Minibinder design against an Enterococcus nucleotide kinase

An arginine in a surface loop is the landmark of this site on a nucleotide kinase from Enterococcus, and the starting 85-residue minibinder met it with several aromatic side chains. All structures and binding effects described here were computed, not measured.

Target sequence: MKKLILISGTMGIGKSTITEELSKQTKQSVYLDGDWCWMMNPFIVNEENKDMVINNIHFLLNSFINNSMINVIYFCWVMDEQKIVDRVLNGIALEDIDVQHSSLIASPEKLQKNFEGDITTGKRTLSDLQRSLDRLPKYTELRSRKIDISHYSVAETVSKIRKIILASS

Starting binder sequence: MLTEEEARRIRDSSAAYDAFMEAYREIMPFAKNPEEARAIRRLQRRLYRSGDFLEGAAILRRYARELRATGGRELREQLARLRFR

Here is the predicted structure of the unmutated complex.
Amino acid sequence: MKKLILISGTMGIGKSTITEELSKQTKQSVYLDGDWCWMMNPFIVNEENKDMVINNIHFLLNSFINNSMINVIYFCWVMDEQKIVDRVLNGIALEDIDVQHSSLIASPEKLQKNFEGDITTGKRTLSDLQRSLDRLPKYTELRSRKIDISHYSVAETVSKIRKIILASS
Amino acid sequence: MLTEEEARRIRDSSAAYDAFMEAYREIMPFAKNPEEARAIRRLQRRLYRSGDFLEGAAILRRYARELRATGGRELREQLARLRFR
Repeated sequence: MKKLILISGTMGIGKSTITEELSKQTKQSVYLDGDWCWMMNPFIVNEENKDMVINNIHFLLNSFINNSMINVIYFCWVMDEQKIVDRVLNGIALEDIDVQHSSLIASPEKLQKNFEGDITTGKRTLSDLQRSLDRLPKYTELRSRKIDISHYSVAETVSKIRKIILASS
Repeated sequence: MLTEEEARRIRDSSAAYDAFMEAYREIMPFAKNPEEARAIRRLQRRLYRSGDFLEGAAILRRYARELRATGGRELREQLARLRFR
């Protein structure tokens, strides 16, 4: 049975790293990070570009759904509001797909530790950290399984999620 | 840092979602063909949109018990009557 696995989490929580590792350990899988649809220059957030981004996400996910060699589709994105999750799901063909959603949550201390490397390399700022911390509580309100990674390594988190995914097959 | 009440709410929310997904897994093996599987998925999506996952799980589990008792015939009759839009 083909599966769509949504993985949500605030900026810097490690969702892309976790999702990439999940896909490497899953035969006949593909993964998409929603941020890849924003790789434009200049980076401009307006209604036209938001519409383009969601439409491109829908196209890619539907393309994966229609591919007979793909059994598991991982989609990771911030998705900090249920309205955003619903918008992603409402544009794709789910008739033959099992869907599940896991939200990564963590202590502020864990998130701060994750950011330290990104700040050192210049990928993120202290202002980015504060925005990420402000978003963190929003995930508790989503219609999803909550996975608290405060005390888990990437490998431990991947192992936990794989067990959940396999149990639901 | 989360309070005990906040942590409990998070665990309860996650457990309710898990119970809902477990109930869905219990009913899916009774689908005899792709059309029945799609009908069960439409029901699951409708229950998902309600947001009450414990109630949704109870509904799915009741149907699963009925299917075990009747070998799938009753599911087909019930799904045909439910007609979701």

The binder's Tyr17, Tyr48 and Phe53 surrounded that arginine, the target's Arg143. The binder's first helix ran past the target's Ile105, Thr140, Arg145 and Lys146, while its second helix faced the acidic Glu95, Asp96 and Asp98. Every change below was made in the binder.

In trial 1, Y17F/D18L/R38L gave a far poorer predicted binder than the start. Tyr17 had hydrogen-bonded to the backbone of the target's His101 and lain along Arg143, Ser144 and Arg145. Asp18 had formed a salt bridge with the target's Arg145, and Arg38 had paired with its Glu95 and Asp96. The replacements could supply none of these polar bonds, but the variant could not be placed reliably, and no single change could be blamed.

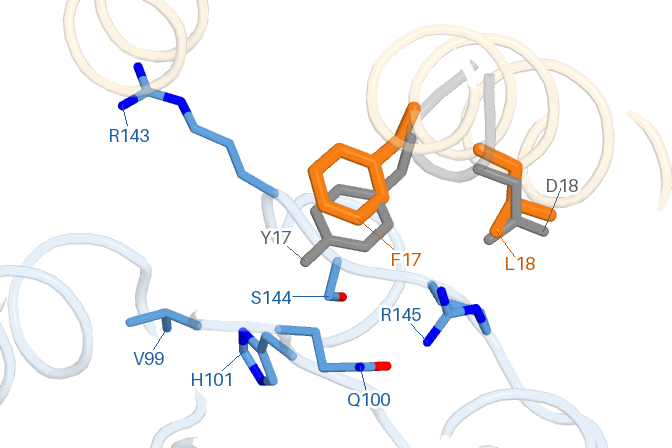
Y17F/D18L laid onto the earlier pose near the target's His101, Arg143 and Arg145, with old side chains gray, new ones orange and target residues blue. Each close-up shows one of several predicted models, with close polar atoms joined by dashes; the discussion ignores those that don't recur across predictions.

Trial 2 made M1F/R41Y/G51A, and predicted binding was reduced. Arg41, in the second helix, had bonded to the target's Asp98 and Glu95 backbone, whereas tyrosine only rested against Leu94 and Glu95. Phe1 reached the target's Ala106 to Pro108, and Ala51 touched Arg143. The binder shifted, however, and its Ser13 and Tyr24 lost hydrogen bonds to Lys146 and Asp98, which may have outweighed the added contact.

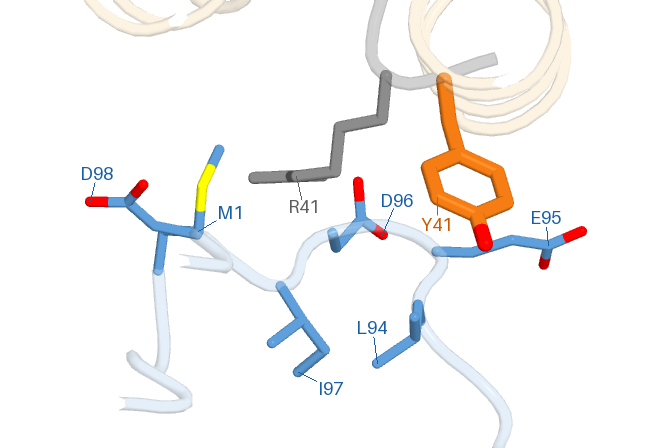
R41Y beside the target's Leu94, Glu95 and Asp98.

With M21V/R41N/G51W in trial 3, predicted binding was essentially unchanged. Asn41 gave up the salt bridge but hydrogen-bonded to the backbone of the target's Leu94 and Glu95. Val21 met the target's Gln100 and the backbone of Trp51 bonded to Arg143, while the binder's Tyr24 again lost its bond to Asp98. Gains and losses may have cancelled.

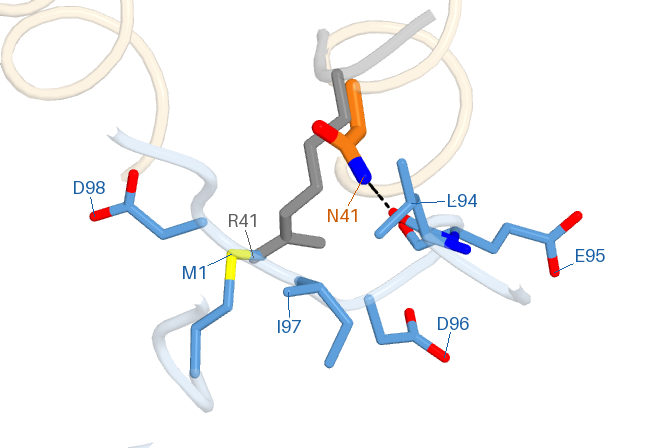
R41N with the target's Leu94, Glu95 and Asp98.

Trial 4, F53L alone, produced a better predicted binder, which became the running best. Leucine in the third helix sat against the target's Arg143, as phenylalanine had. New hydrogen bonds appeared elsewhere, from the binder's Ser13 to the target's Thr140 backbone and from the binder's Tyr48 backbone to Arg143. The smaller side chain may have let the binder settle more closely around this loop.

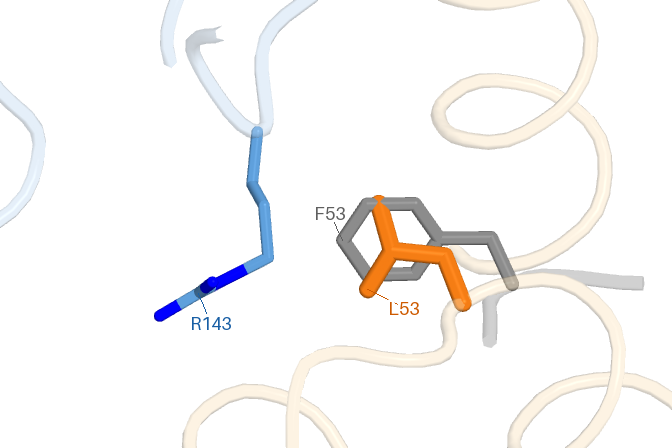
F53L next to the target's Arg143.

R8E/I10L/R11E, in trial 5, left predicted binding about level with the running best. Positions 8 and 11 of the first helix had no lasting target contact with either charge. Leu10 kept isoleucine's neighbours, the target's Ile105, Thr140 and Lys146. The binder's N-terminal end picked up contact with the target's Pro108 and Pro137, without evident benefit.

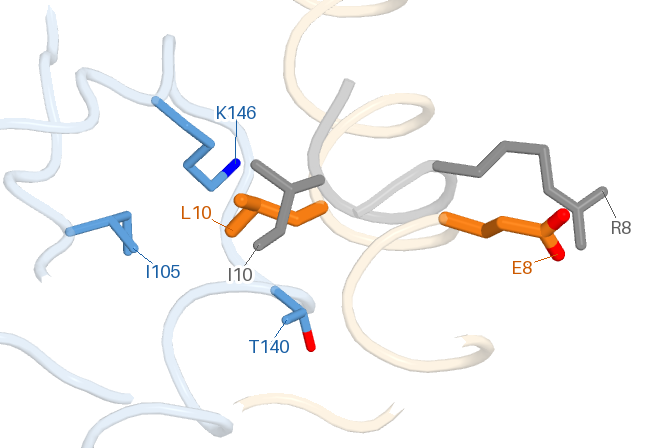
I10L and R8E, with the target's Ile105, Thr140 and Lys146.

Trial 6 isolated R38L, and the result was a poorer predicted binder. Leucine still touched the target's Glu95 but could not replace the salt bridge to Asp96, and the binder's Tyr24 also lost hold of Asp98. A positive charge here probably helped secure the second helix to the acidic loop.

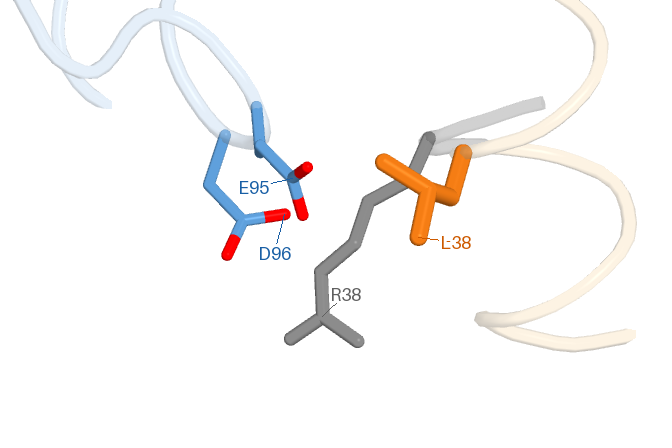
R38L facing the target's Glu95 and Asp96.

In trial 7, I10M/Y17W/L53F sharply reduced predicted binding. No dependable model of the complex emerged. Restoring Phe53 undid the earlier gain, but the start had docked with that residue, so suspicion fell on the other changes. Tryptophan is bulkier than tyrosine and lacks the hydroxyl that reached the target's His101 backbone, although Met10 could also have contributed.

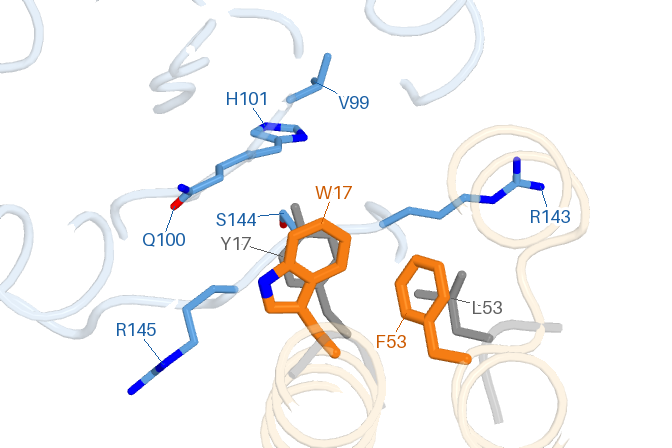
Y17W and L53F near the target's His101, Arg143 and Arg145.

Trial 8 combined Y17R/R41K/L53Y and was a much poorer predicted binder. Again the binder's placement was too uncertain to give contacts. Arginine at 17 would bring positive charge between the target's Arg143 and Arg145, and tyrosine returned a large ring to position 53. Every variant lacking Tyr17 had lost a reliable placement, which suggested a central role for it, though it was never changed alone.

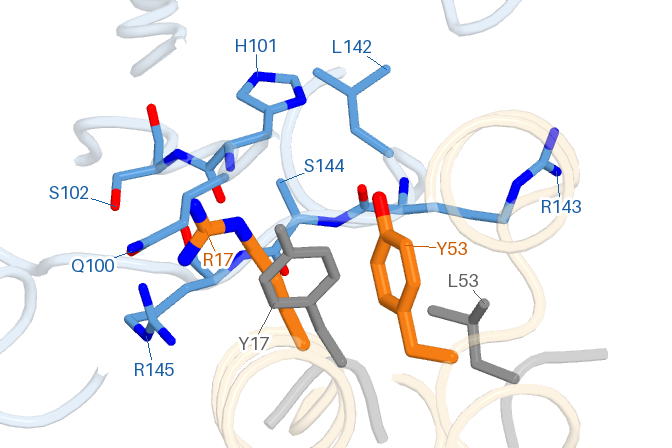
Y17R and L53Y laid onto the earlier pose, with the target's His101, Arg143 and Arg145.

R25N in trial 9 made no real difference to predicted binding. Arg25, in the first helix, had hydrogen-bonded to Ser168 near the target's C-terminus. The shorter asparagine only grazed that serine, so the bond appeared dispensable.

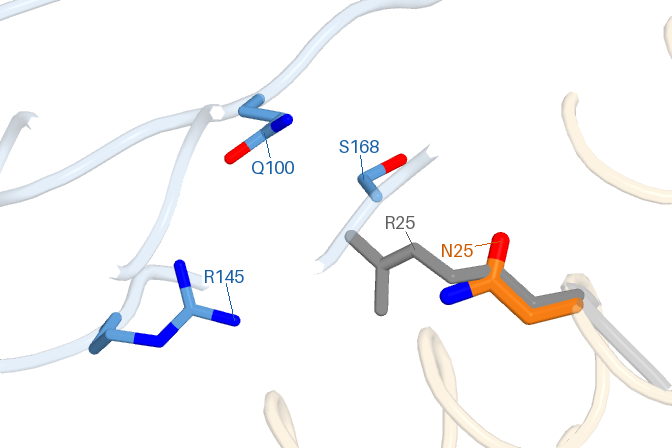
R25N near the target's Arg145 and Ser168.

Trial 10 reversed the charge with R25D, and predicted binding again held steady. Aspartate kept a hydrogen bond to the target's Ser168. Since positive, neutral and negative side chains fared alike, this position seemed to contribute little.

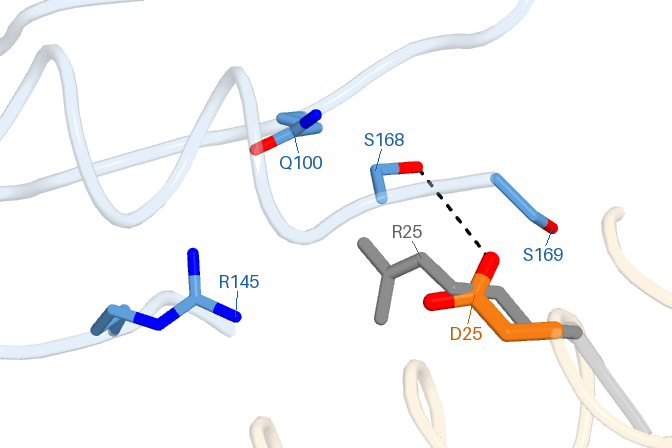
R25D with the target's Arg145, Ser168 and Ser169.

M1L, in trial 11, was neither a better nor a poorer predicted binder. The binder's first residue went from brushing the target's Pro108 to resting against it. A small hydrophobic contact at a chain end, which is often mobile, probably counted for little.

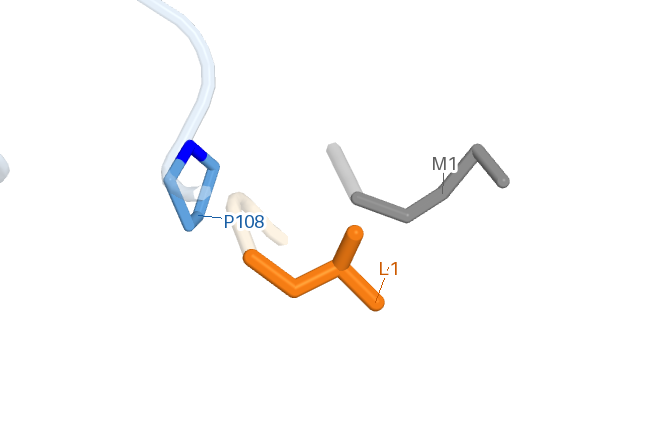
M1L beside the target's Pro108.

After M21Q in trial 12, predicted binding stayed where it was. Met21, in the first helix, had skimmed the target's Val99 and Gln100, and glutamine added a hydrogen bond to the Val99 backbone. Such a bond may only repay the cost of stripping water from the amide.

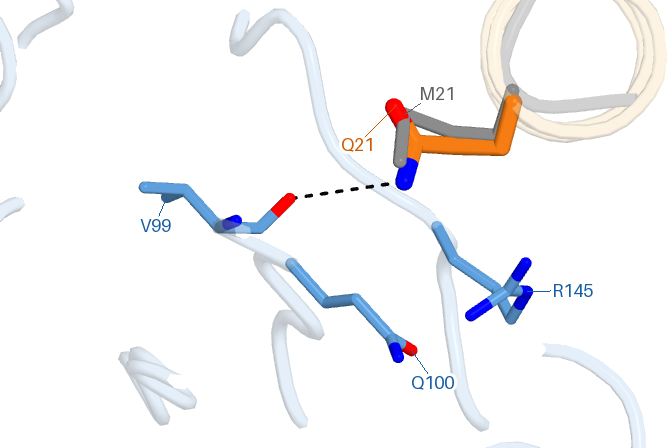
M21Q alongside the target's Val99 and Gln100.

Trial 13 tested E6Q and found predicted binding about the same. Neither side chain made steady contact from the start of the first helix. The binder's Ser13 gained a bond to the target's Leu142 backbone, but this had also appeared in trials 6, 10, 11 and 12 without any improvement.

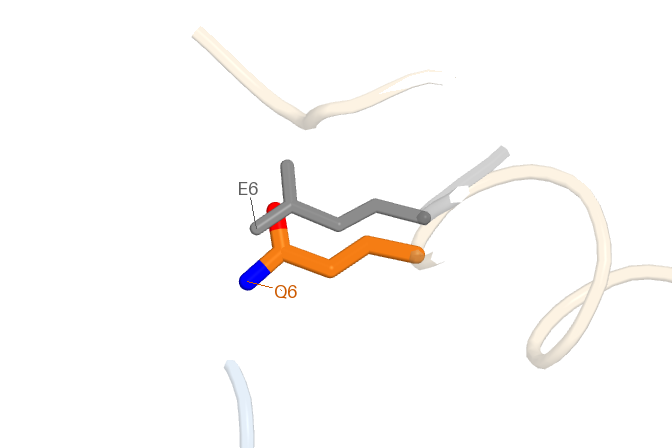
E6Q, with no target residue close enough to be drawn.

R25H/R45M/Y48E in trial 14 yielded a comparable predicted binder, despite considerable rearrangement. In the second helix, Glu48 traded tyrosine's hydrogen bonds to the target's Gln82 and Arg143 for a salt bridge with Arg143. Met45 lost arginine's bond to the target's Leu94 backbone but lay against Leu94 and Glu95, and His25 bonded to Asp98. The new interactions may have compensated for the old.

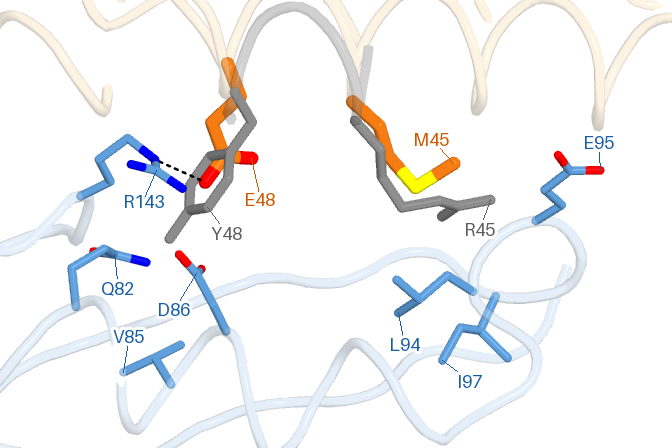
Y48E and R45M with the target's Gln82, Leu94, Glu95 and Arg143.

In trial 15, M21I left predicted binding unaltered. Isoleucine made firmer contact with the target's Gln100 than methionine had, much as valine did earlier. Neither polar nor branched hydrophobic residues had shown an advantage here.

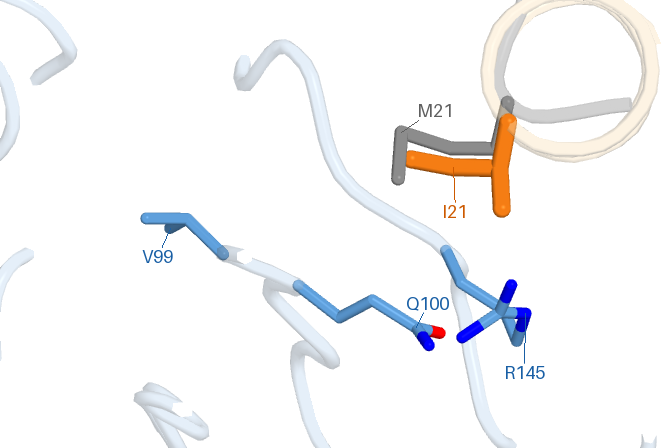
M21I near the target's Val99 and Gln100.

Trial 16 introduced I10L/S13T/R41L, and predicted binding was improved, making this the running best. Leu10 added the target's Tyr139 to its neighbours, and Thr13 preserved serine's hydrogen bonds to the Thr140 backbone and Lys146. Leu41 gave up arginine's salt bridges to Asp96 and Asp98 and nestled against the target's Met1, Asp96 and Ile97. The binder's Leu2 and Glu6 also met Pro137, and its Arg9 met Thr140. Closer nonpolar fit may explain the gain, but the changes could not be separated, and I10L had brought no gain in trial 5's combination.

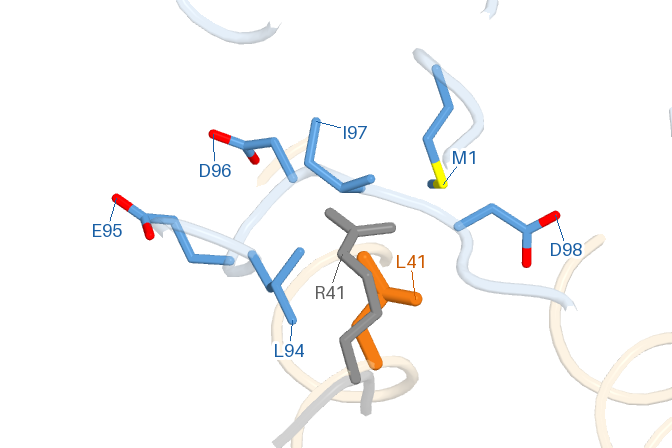
R41L among the target's Met1, Asp96, Ile97 and Asp98.

That design was the best overall. It carried F53L and I10L/S13T/R41L, was a better predicted binder than the start, and had a confidently modelled interface.

Final binder sequence: MLTEEEARRLRDTSAAYDAFMEAYREIMPFAKNPEEARAILRLQRRLYRSGDLLEGAAILRRYARELRATGGRELREQLARLRFR

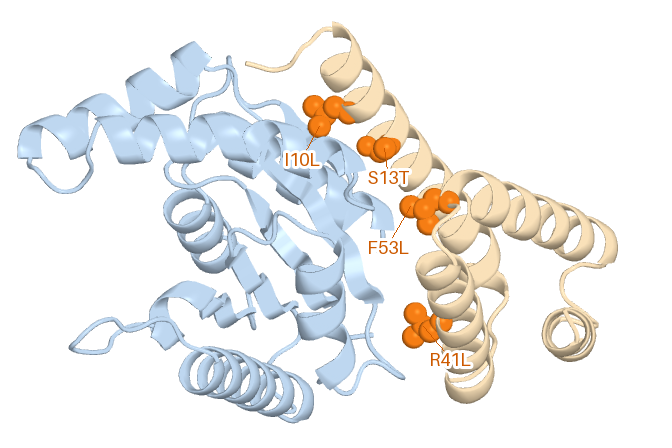
The whole final complex, with the target pale blue, the binder pale orange and side chains that differ from the start as orange spheres.

The predictions favored a first helix with an aliphatic residue at 10 against the target's Ile105 and Thr140, a small hydroxyl side chain at 13 for Thr140 and Lys146, and tyrosine at 17 reaching the His101 backbone. The best design also retained Ser14 against the target's Lys146, Asp18 against Arg145 and Tyr24 against Asp98, though none was tested alone. Single changes gave the clearest evidence, favoring arginine over leucine at 38 for the target's Asp96, and leucine over phenylalanine at 53 beside Arg143.

Position 41 did not need a charge, and leucine suited it in the winning combination. Position 48 accepted tyrosine or, alongside other changes, glutamate as a partner for the target's Arg143. Changes at 1, 6, 8, 11, 21 and 25 offered no evident gain. The predictions argued against removing the charge at 38, putting a large ring at 53 and, from combined changes only, replacing Tyr17.